Our target is a class I SAM-dependent methyltransferase from Bacteroidales, or possibly one domain of it. The site we are looking at is a beta strand, together with the helices and loops around it.

Here is the target: MQERQNNRRLYFQELATTSRKYYLPYIQAHKAIKAGMNILEVGCGNGGNLLPFAEMGCCTVGVDIAEIRINDATRFFREAGAKGIFVTCDIQ

And here is our starting design, an 82-residue minibinder: DEDDEDDLDEDLKESLKEFAEVLKEVLKKFKNTDLIVVKINLADKKLAEEIMKILKRLVSKNVFFRIVDENGEVIEEELIEQ

Backbone model:
Amino acid sequence: MQERQNNRRLYFQELATTSRKYYLPYIQAHKAIKAGMNILEVGCGNGGNLLPFAEMGCCTVGVDIAEIRINDATRFFREAGAKGIFVTCDIQ
Amino acid sequence: DEDDEDDLDEDLKESLKEFAEVLKEVLKKFKNTDLIVVKINLADKKLAEEIMKILKRLVSKNVFFRIVDENGEVIEEELIEQ
Repeated sequence: MQERQNNRRLYFQELATTSRKYYLPYIQAHKAIKAGMNILEVGCGNGGNLLPFAEMGCCTVGVDIAEIRINDATRFFREAGAKGIFVTCDIQ
Repeated sequence: DEDDEDDLDEDLKESLKEFAEVLKEVLKKFKNTDLIVVKINLADKKLAEEIMKILKRLVSKNVFFRIVDENGEVIEEELIEQ
């Protein structure tokens, strides 16, 4: 139980690192991302991709079909001290 | 259990209508959005083209569109601007 919870947390951190290094810079090459911007990710998973946007001061919202992933995103953002709204969305 | 283009076209059209309705509702709920990122796991070029048409009609703001392969690797990404 503790080890599985730690593995999901490590995966979230790995996604955040990849987003910081690859994902956010790729988007920045096409659109300036600034604090205060409203970012919506459809298919957000555990929120790792959104964390660097929140760290910049963006207002982040994530939606995903899997309630388990949304619960993780909410928990991990809270643990990281980041603000984010995560909603389970029944997208089929 | 046919995967032929004829069967896929009929089922594809119905699935696209459902997707468009769901996406429309999501966009209404999250207005005043400066950037929308949509992750779509697509294996069919025809489906990807139709999804792109829907996105271009429904989105009044910038949208980052991503197509991934079977392994989750990014095949194509497009930033759609107003």

Everything you see here, structures and binding effects alike, is computed rather than measured.

At the outset, the binder's first strand runs alongside the target's strand. Binder residues D34, L35, V37 and K39 make backbone hydrogen bonds along target N38, L40 and V42. On one side of this pairing, binder L35 and F64 rest against a target helix, around I27. On the other, binder F30 meets target V61. We compare each candidate with the incumbent, the best design so far, and carry its changes forward only if it wins.

## Candidate 1

The binder is altered by F30L/V37L/K39L/F64N. Its predicted grip on the target is thereby loosened, and we keep the starting design.

All four positions touch the target beforehand. Binder F30 lies on target V61, V37 and K39 belong to the paired strand, and F64 covers target Y26 and I27. The candidate has no reliable placement, so we have no new contacts to inspect and cannot single out a culprit.

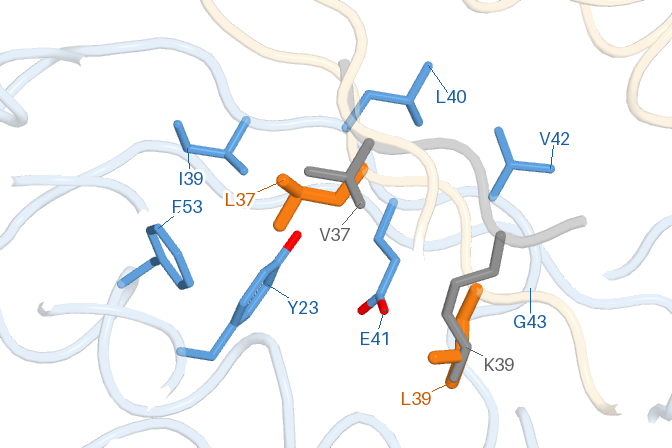
V37L and K39L near target Y23, L40, E41 and V42, with old side chains gray, new ones orange and target residues blue. Each close-up shows one of several predicted models, with close polar atoms joined by dashes; some don't hold up in repeat predictions, and the text doesn't count them.

## Candidate 2

The mutant F64D is classed as roughly neutral for predicted affinity, so the incumbent stays.

On the binder's second strand, the phenylalanine lies against target Y26 and I27. The aspartate meets target K31 instead, while binder F30 picks up target N38. A negative charge near a lysine may make up for the lost hydrophobic contact. In this background, at least, the ring is dispensable.

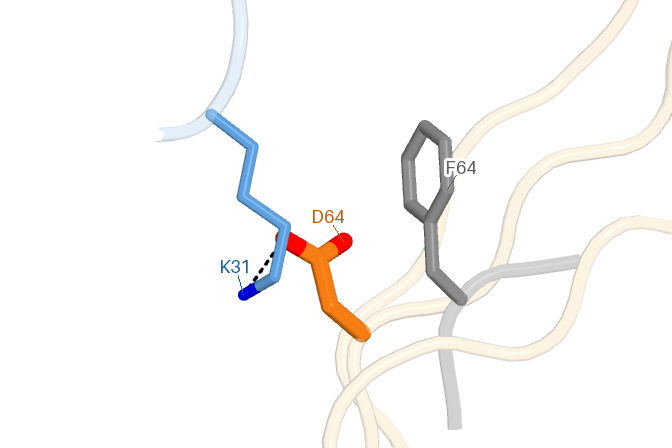
F64D beside target K31, with the old binder laid onto the new pose.

## Candidate 3

With V22F/D34L/L35R/N62V on the binder, predicted binding is down against the incumbent, which we retain.

Binder V22 has no steady partner at this stage, and N62 only grazes target K31. Binder D34 and L35, however, help pair the strands, and L35 nestles against target I27 and I39. Putting a charged arginine there is a plausible problem, but four changes arrive together and no dependable complex emerges.

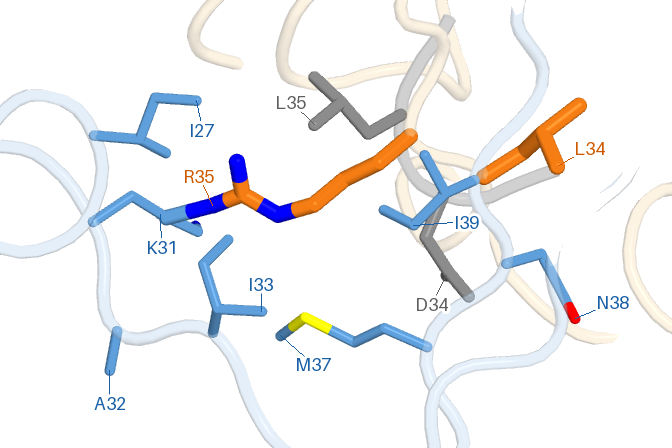
L35R and D34L among target I27, M37, N38 and I39.

## Candidate 4

K29E/F30L/N32Y/F64A is likely a setback for modelled binding, and we leave it behind.

Binder K29 has no lasting contact to lose. In the following loop, F30 leans on target V61 and N32 makes a backbone hydrogen bond to target N38, while binder F64 lies on the target helix. Trimming both phenylalanines may remove support on either side of the paired strands, though the candidate's position is too uncertain to check.

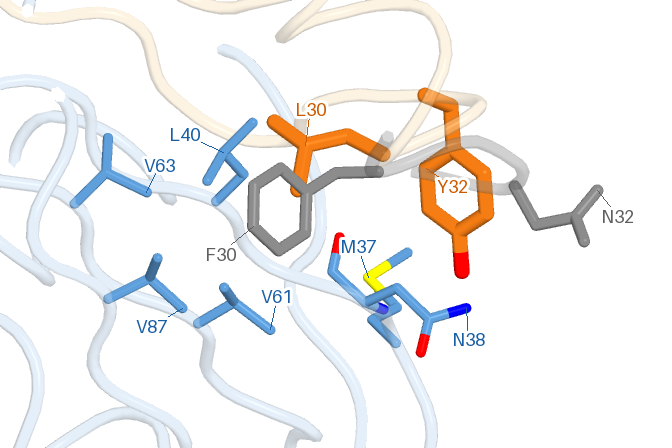
F30L and N32Y near target N38, L40 and V61, with the variant laid onto the earlier design's pose.

## Candidate 5

We alter the binder by V38P alone. Its computed hold weakens, and the incumbent stands.

Binder V38 sits in the paired strand, against target V42. With proline there, no convincing bound arrangement appears. Proline lacks a backbone amide hydrogen and restricts the chain's angles, so it probably distorts the strand that the binder presents to the target.

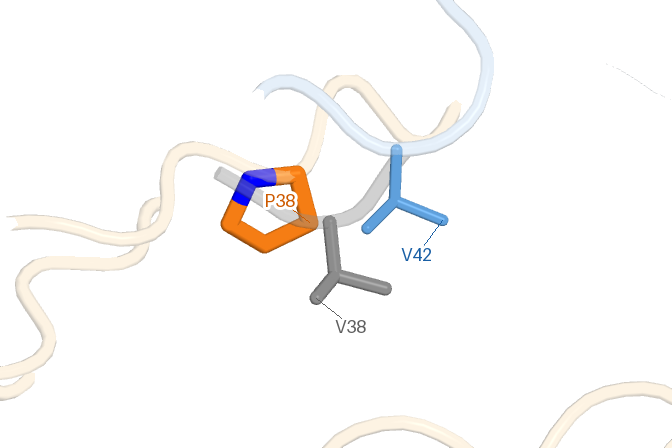
V38P next to target V42.

## Candidate 6

The mutant E5L/E25K/I36V/K39V is predicted to enhance affinity. All four changes pass into a new incumbent.

Binder positions 5 and 25, in the first helix, make no steady target contact before or after. In the first strand, I36 rests on target L40, whereas V36 only brushes L40 and V42. Binder position 39 gives up its backbone hydrogen bond to target V42 for light contact with E41, V42 and N49. These contacts do not explain the gain. Valine's preference for strands may help, but no change is isolated.

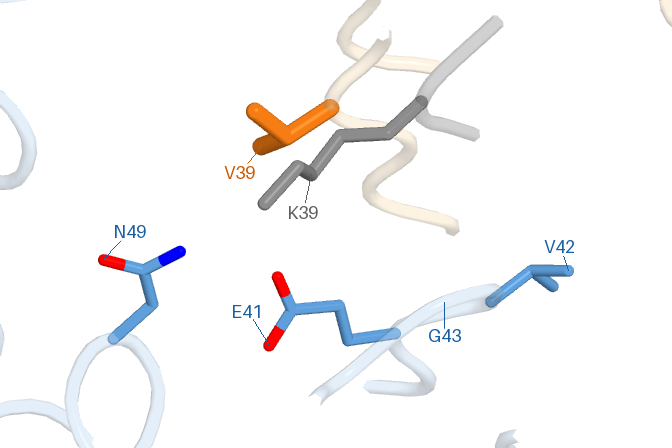
K39V with target E41, V42, G43 and N49.

## Candidate 7

V26A on the binder sends predicted binding far above the incumbent's, and we carry it forward.

This position in the first helix lies against target L40 and V63, as either valine or alanine. The news is elsewhere. Binder K25, which we have just acquired, now reaches target C89 and hydrogen-bonds to the backbone of D90. Binder R66 also gains a hydrogen bond to target Y23. A reasonable reading is that the smaller side chain lets the helix settle closer, bringing its neighbours into play.

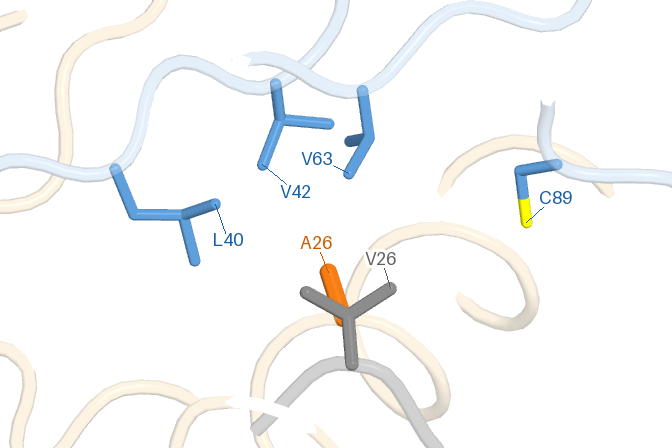
V26A facing target L40, V42, V63 and C89.

## Candidate 8

L23I/K29L/V36A/E78R is likely a major setback for predicted binding, so none of it is kept.

Each original residue makes only glancing contact: binder L23 with target V42, K29 with V87, V36 with L40 and V42, and E78 with Y26. Afterwards the binder cannot be placed with confidence. Such light contacts hardly explain so large a loss; the binder's own packing may be disturbed.

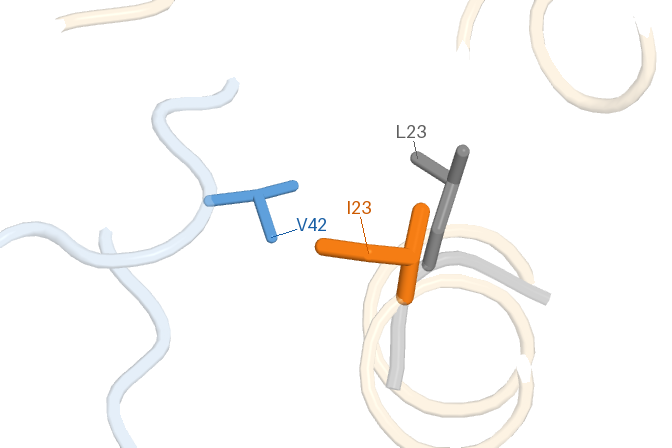
L23I near target V42, with the variant laid onto the earlier design's pose.

## Candidate 9

The binder is altered by V22A/N32D/V37I/F64N. Its modelled grip is greatly loosened, and the incumbent remains.

By now, binder V22 sits against target C89 and I91, and binder F64 spans target Y23, Y26 and I27. Binder N32 and V37 hydrogen-bond to the target strand. The candidate yields no trustworthy pose. Shrinking one hydrophobic side chain and making another polar could cost packing, but we cannot separate that from the other two changes.

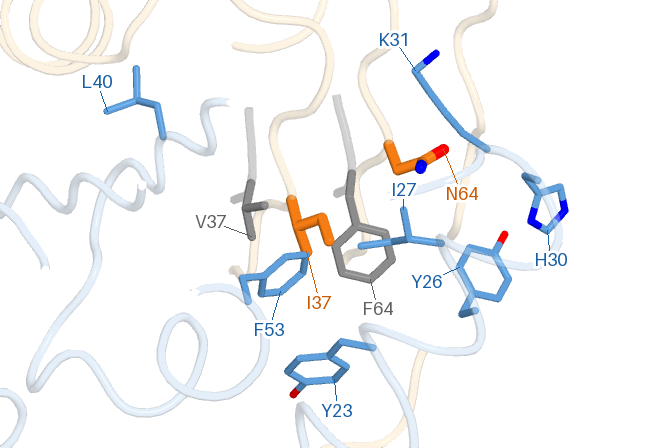
V37I and F64N near target Y23, Y26, I27 and L40, with the variant laid onto the earlier design's pose.

## Candidate 10

The mutant F30L, now on its own, is predicted to reduce affinity sharply. We keep the phenylalanine.

From its loop, the ring reaches target V61 and V87. Leucine keeps V61 but trades V87 for N38, and the binder shifts. Binder F19 and L23 find new contacts, yet E18 leaves target I91, and K25 loses target C89 and D90. Hydrophobic character alone seems insufficient here: the broad ring may hold the helix in register. Candidates 1 and 4, which also contain this change, fit that idea.

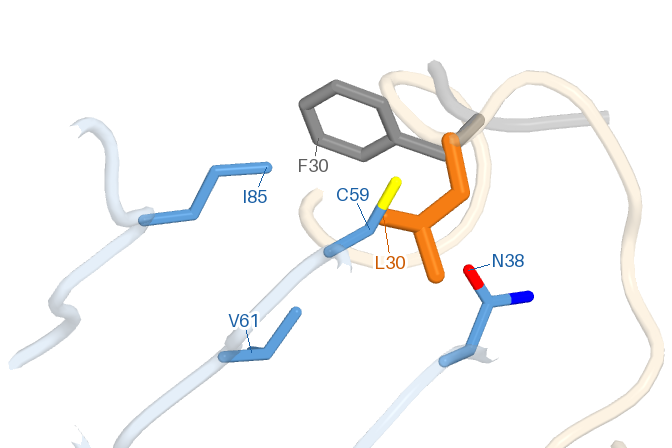
F30L with target N38, C59, V61 and I85, the old binder laid onto the new pose.

## Candidate 11

With K25W/A26Y/N32L/E77F on the binder, computed binding falls far below the incumbent's, and we discard the set.

Binder W25 loses the lysine's contacts with target C89 and D90. Binder Y26 touches target V63 and V87, where alanine touches L40 and V63. Binder L32 loses the hydrogen bond to target N38, and T33 comes off target L40, while position 77 stays on target Y26. Bulk at binder position 26 may push the helix away, which would fit alanine's advantage over valine, although the other changes could contribute.

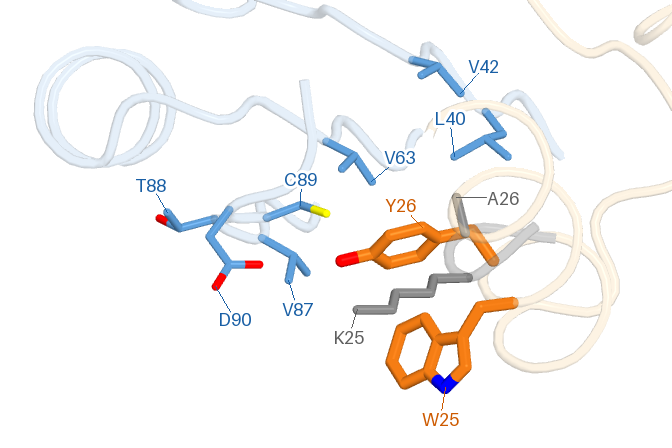
A26Y and K25W near target L40, V63, V87, C89 and D90.

## Candidate 12

K29H/F30E/D34N/E81K is expected to be a large setback, leaving the incumbent in place.

Binder K29 and E81 only skim the target, but D34 hydrogen-bonds with target N38, and F30 covers target V61 and V87. No clear binding mode survives. A glutamate is poorly suited to those valines, and we know position 30 is sensitive, so it is a suspect, though an unproven one.

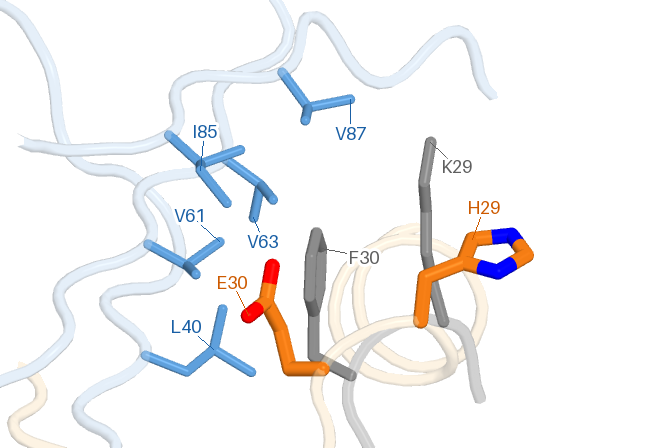
F30E and K29H near target L40, V61 and V87, with the variant laid onto the earlier design's pose.

## Candidate 13

We alter the binder by L35Y. Its predicted hold becomes much weaker, so leucine stays.

Binder L35 fits against target I27 and I39 while its backbone bonds to N38 and L40. Tyrosine retains only a faint touch on N38. The binder moves, pulling K25 off target C89 and D90, and A26 off target L40. New contacts from binder F19, K29 and F30 do not compensate. The larger, more polar ring probably cannot fit while the strands remain paired.

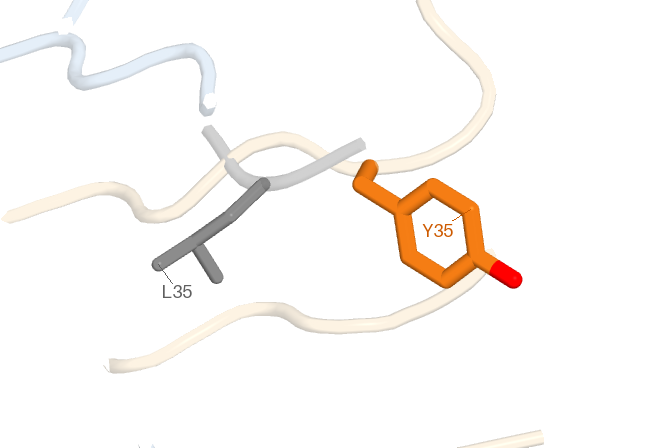
L35Y, with the old binder laid onto the new pose and no target residue close enough to draw.

## Candidate 14

The mutant V39A is classed as affinity-reducing in the prediction, and we retain valine.

From the first strand, binder V39 lightly touches target Y23, E41, G43 and N49. Alanine makes no steady contact. Those light touches may add up, or the branched side chain may help keep the strand extended. Notice that the same substitution helps at helix position 26: its effect depends on the surroundings.

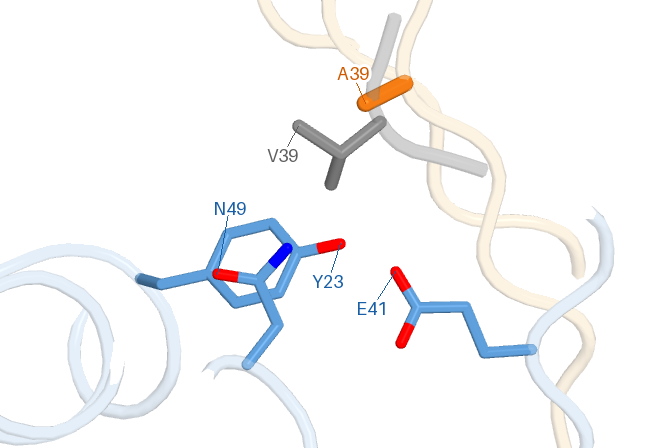
V39A near target Y23, E41 and N49.

## Candidate 15

E78G on the binder puts predicted binding up against the incumbent, and this candidate takes its place.

Position 78, in the third strand, just grazes target Y26 with either residue. The gains appear in the binder's first helix, where V22 and L23 now settle against target V42. Removing the glutamate, or freeing the backbone, may allow a small adjustment, but the local contacts do not tell us how.

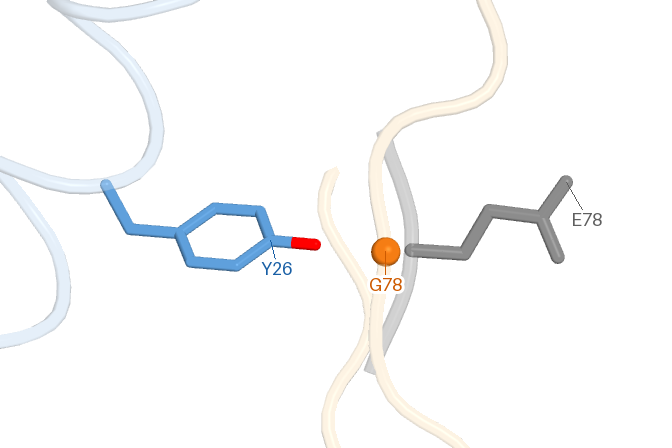
E78G beside target Y26.

## Candidate 16

K56P is likely a severe setback for computed binding, and it is not carried forward.

Neither residue makes steady contact with the target from this spot in the binder's second helix. Even so, binder V22 loses target V42 and binder V39 loses target Y23, which binder V74 now touches. Proline tends to break helices, so the damage probably travels through the binder's fold.

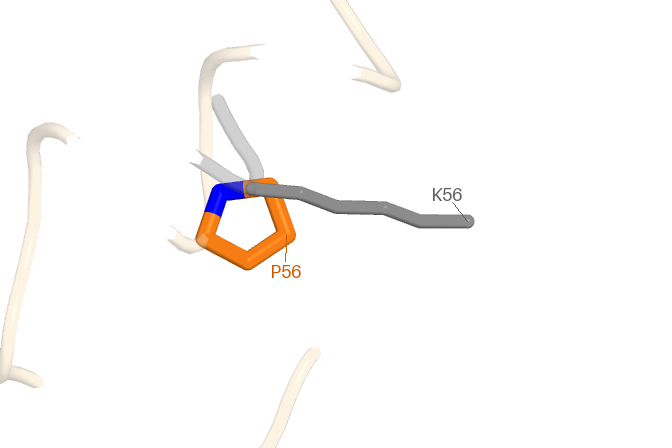
K56P, with no target residue close enough to draw.

## Candidate 17

The binder is altered by E81M. Its predicted grip is kept about as it was, and the incumbent stays.

Near the binder's C-terminus, the glutamate brushes target H30, whereas methionine lies against target K31. Exchanging partners at the rim of the interface appears to matter little.

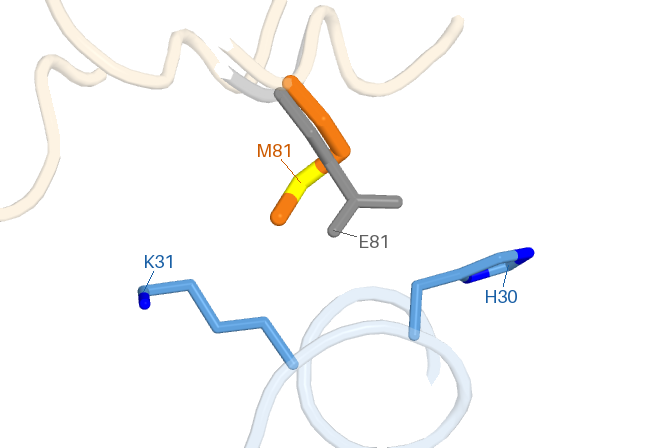
E81M near target H30 and K31.

## What this target wants

Our best design is candidate 15, which carries E5L/E25K/V26A/I36V/K39V/E78G. It is predicted to bind far better than the start, and its interface is modelled with confidence.

Here is its sequence: DEDDLDDLDEDLKESLKEFAEVLKKALKKFKNTDLVVVVINLADKKLAEEIMKILKRLVSKNVFFRIVDENGEVIEEGLIEQ

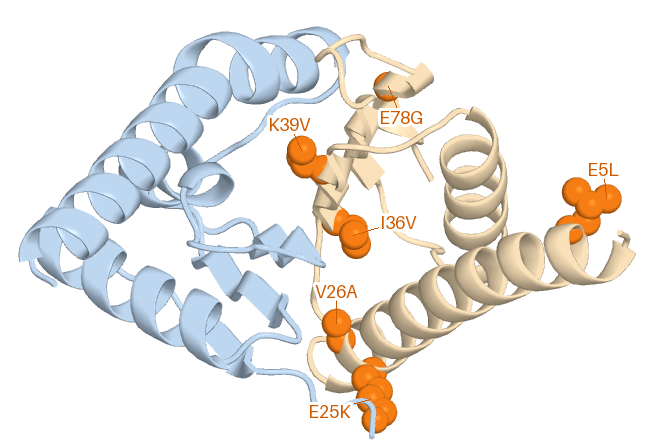
The whole final complex, with the target pale blue, the binder pale orange and side chains that differ from the start as orange spheres.

The predictions favor, first, an intact strand pairing, with the backbones of binder D34, L35 and V37 bonded along target N38, L40 and V42. On the binder, they prefer leucine to tyrosine at 35, facing target I27 and I39, and valine to alanine at 39, beside target Y23.

Second, they favor a close fit over the target's hydrophobic sheet. That means phenylalanine at binder position 30, against target L40, V61 and V87, and a small alanine at 26, against target L40 and V63. In that arrangement, binder V22 and L23 reach target V42, and the lysine at 25 reaches the backbone of target D90. Some positions facing the target helix look more forgiving: binder position 81 accepts methionine, and 64 accepts aspartate, at least in the starting design.

Finally, the predictions argue against proline in the binder's paired strand or second helix, a bulky ring at 35, and loss of the ring at 30. Charge at 30 or 35 and bulk at 26 also look unfavorable, though we see those only in combination with other changes.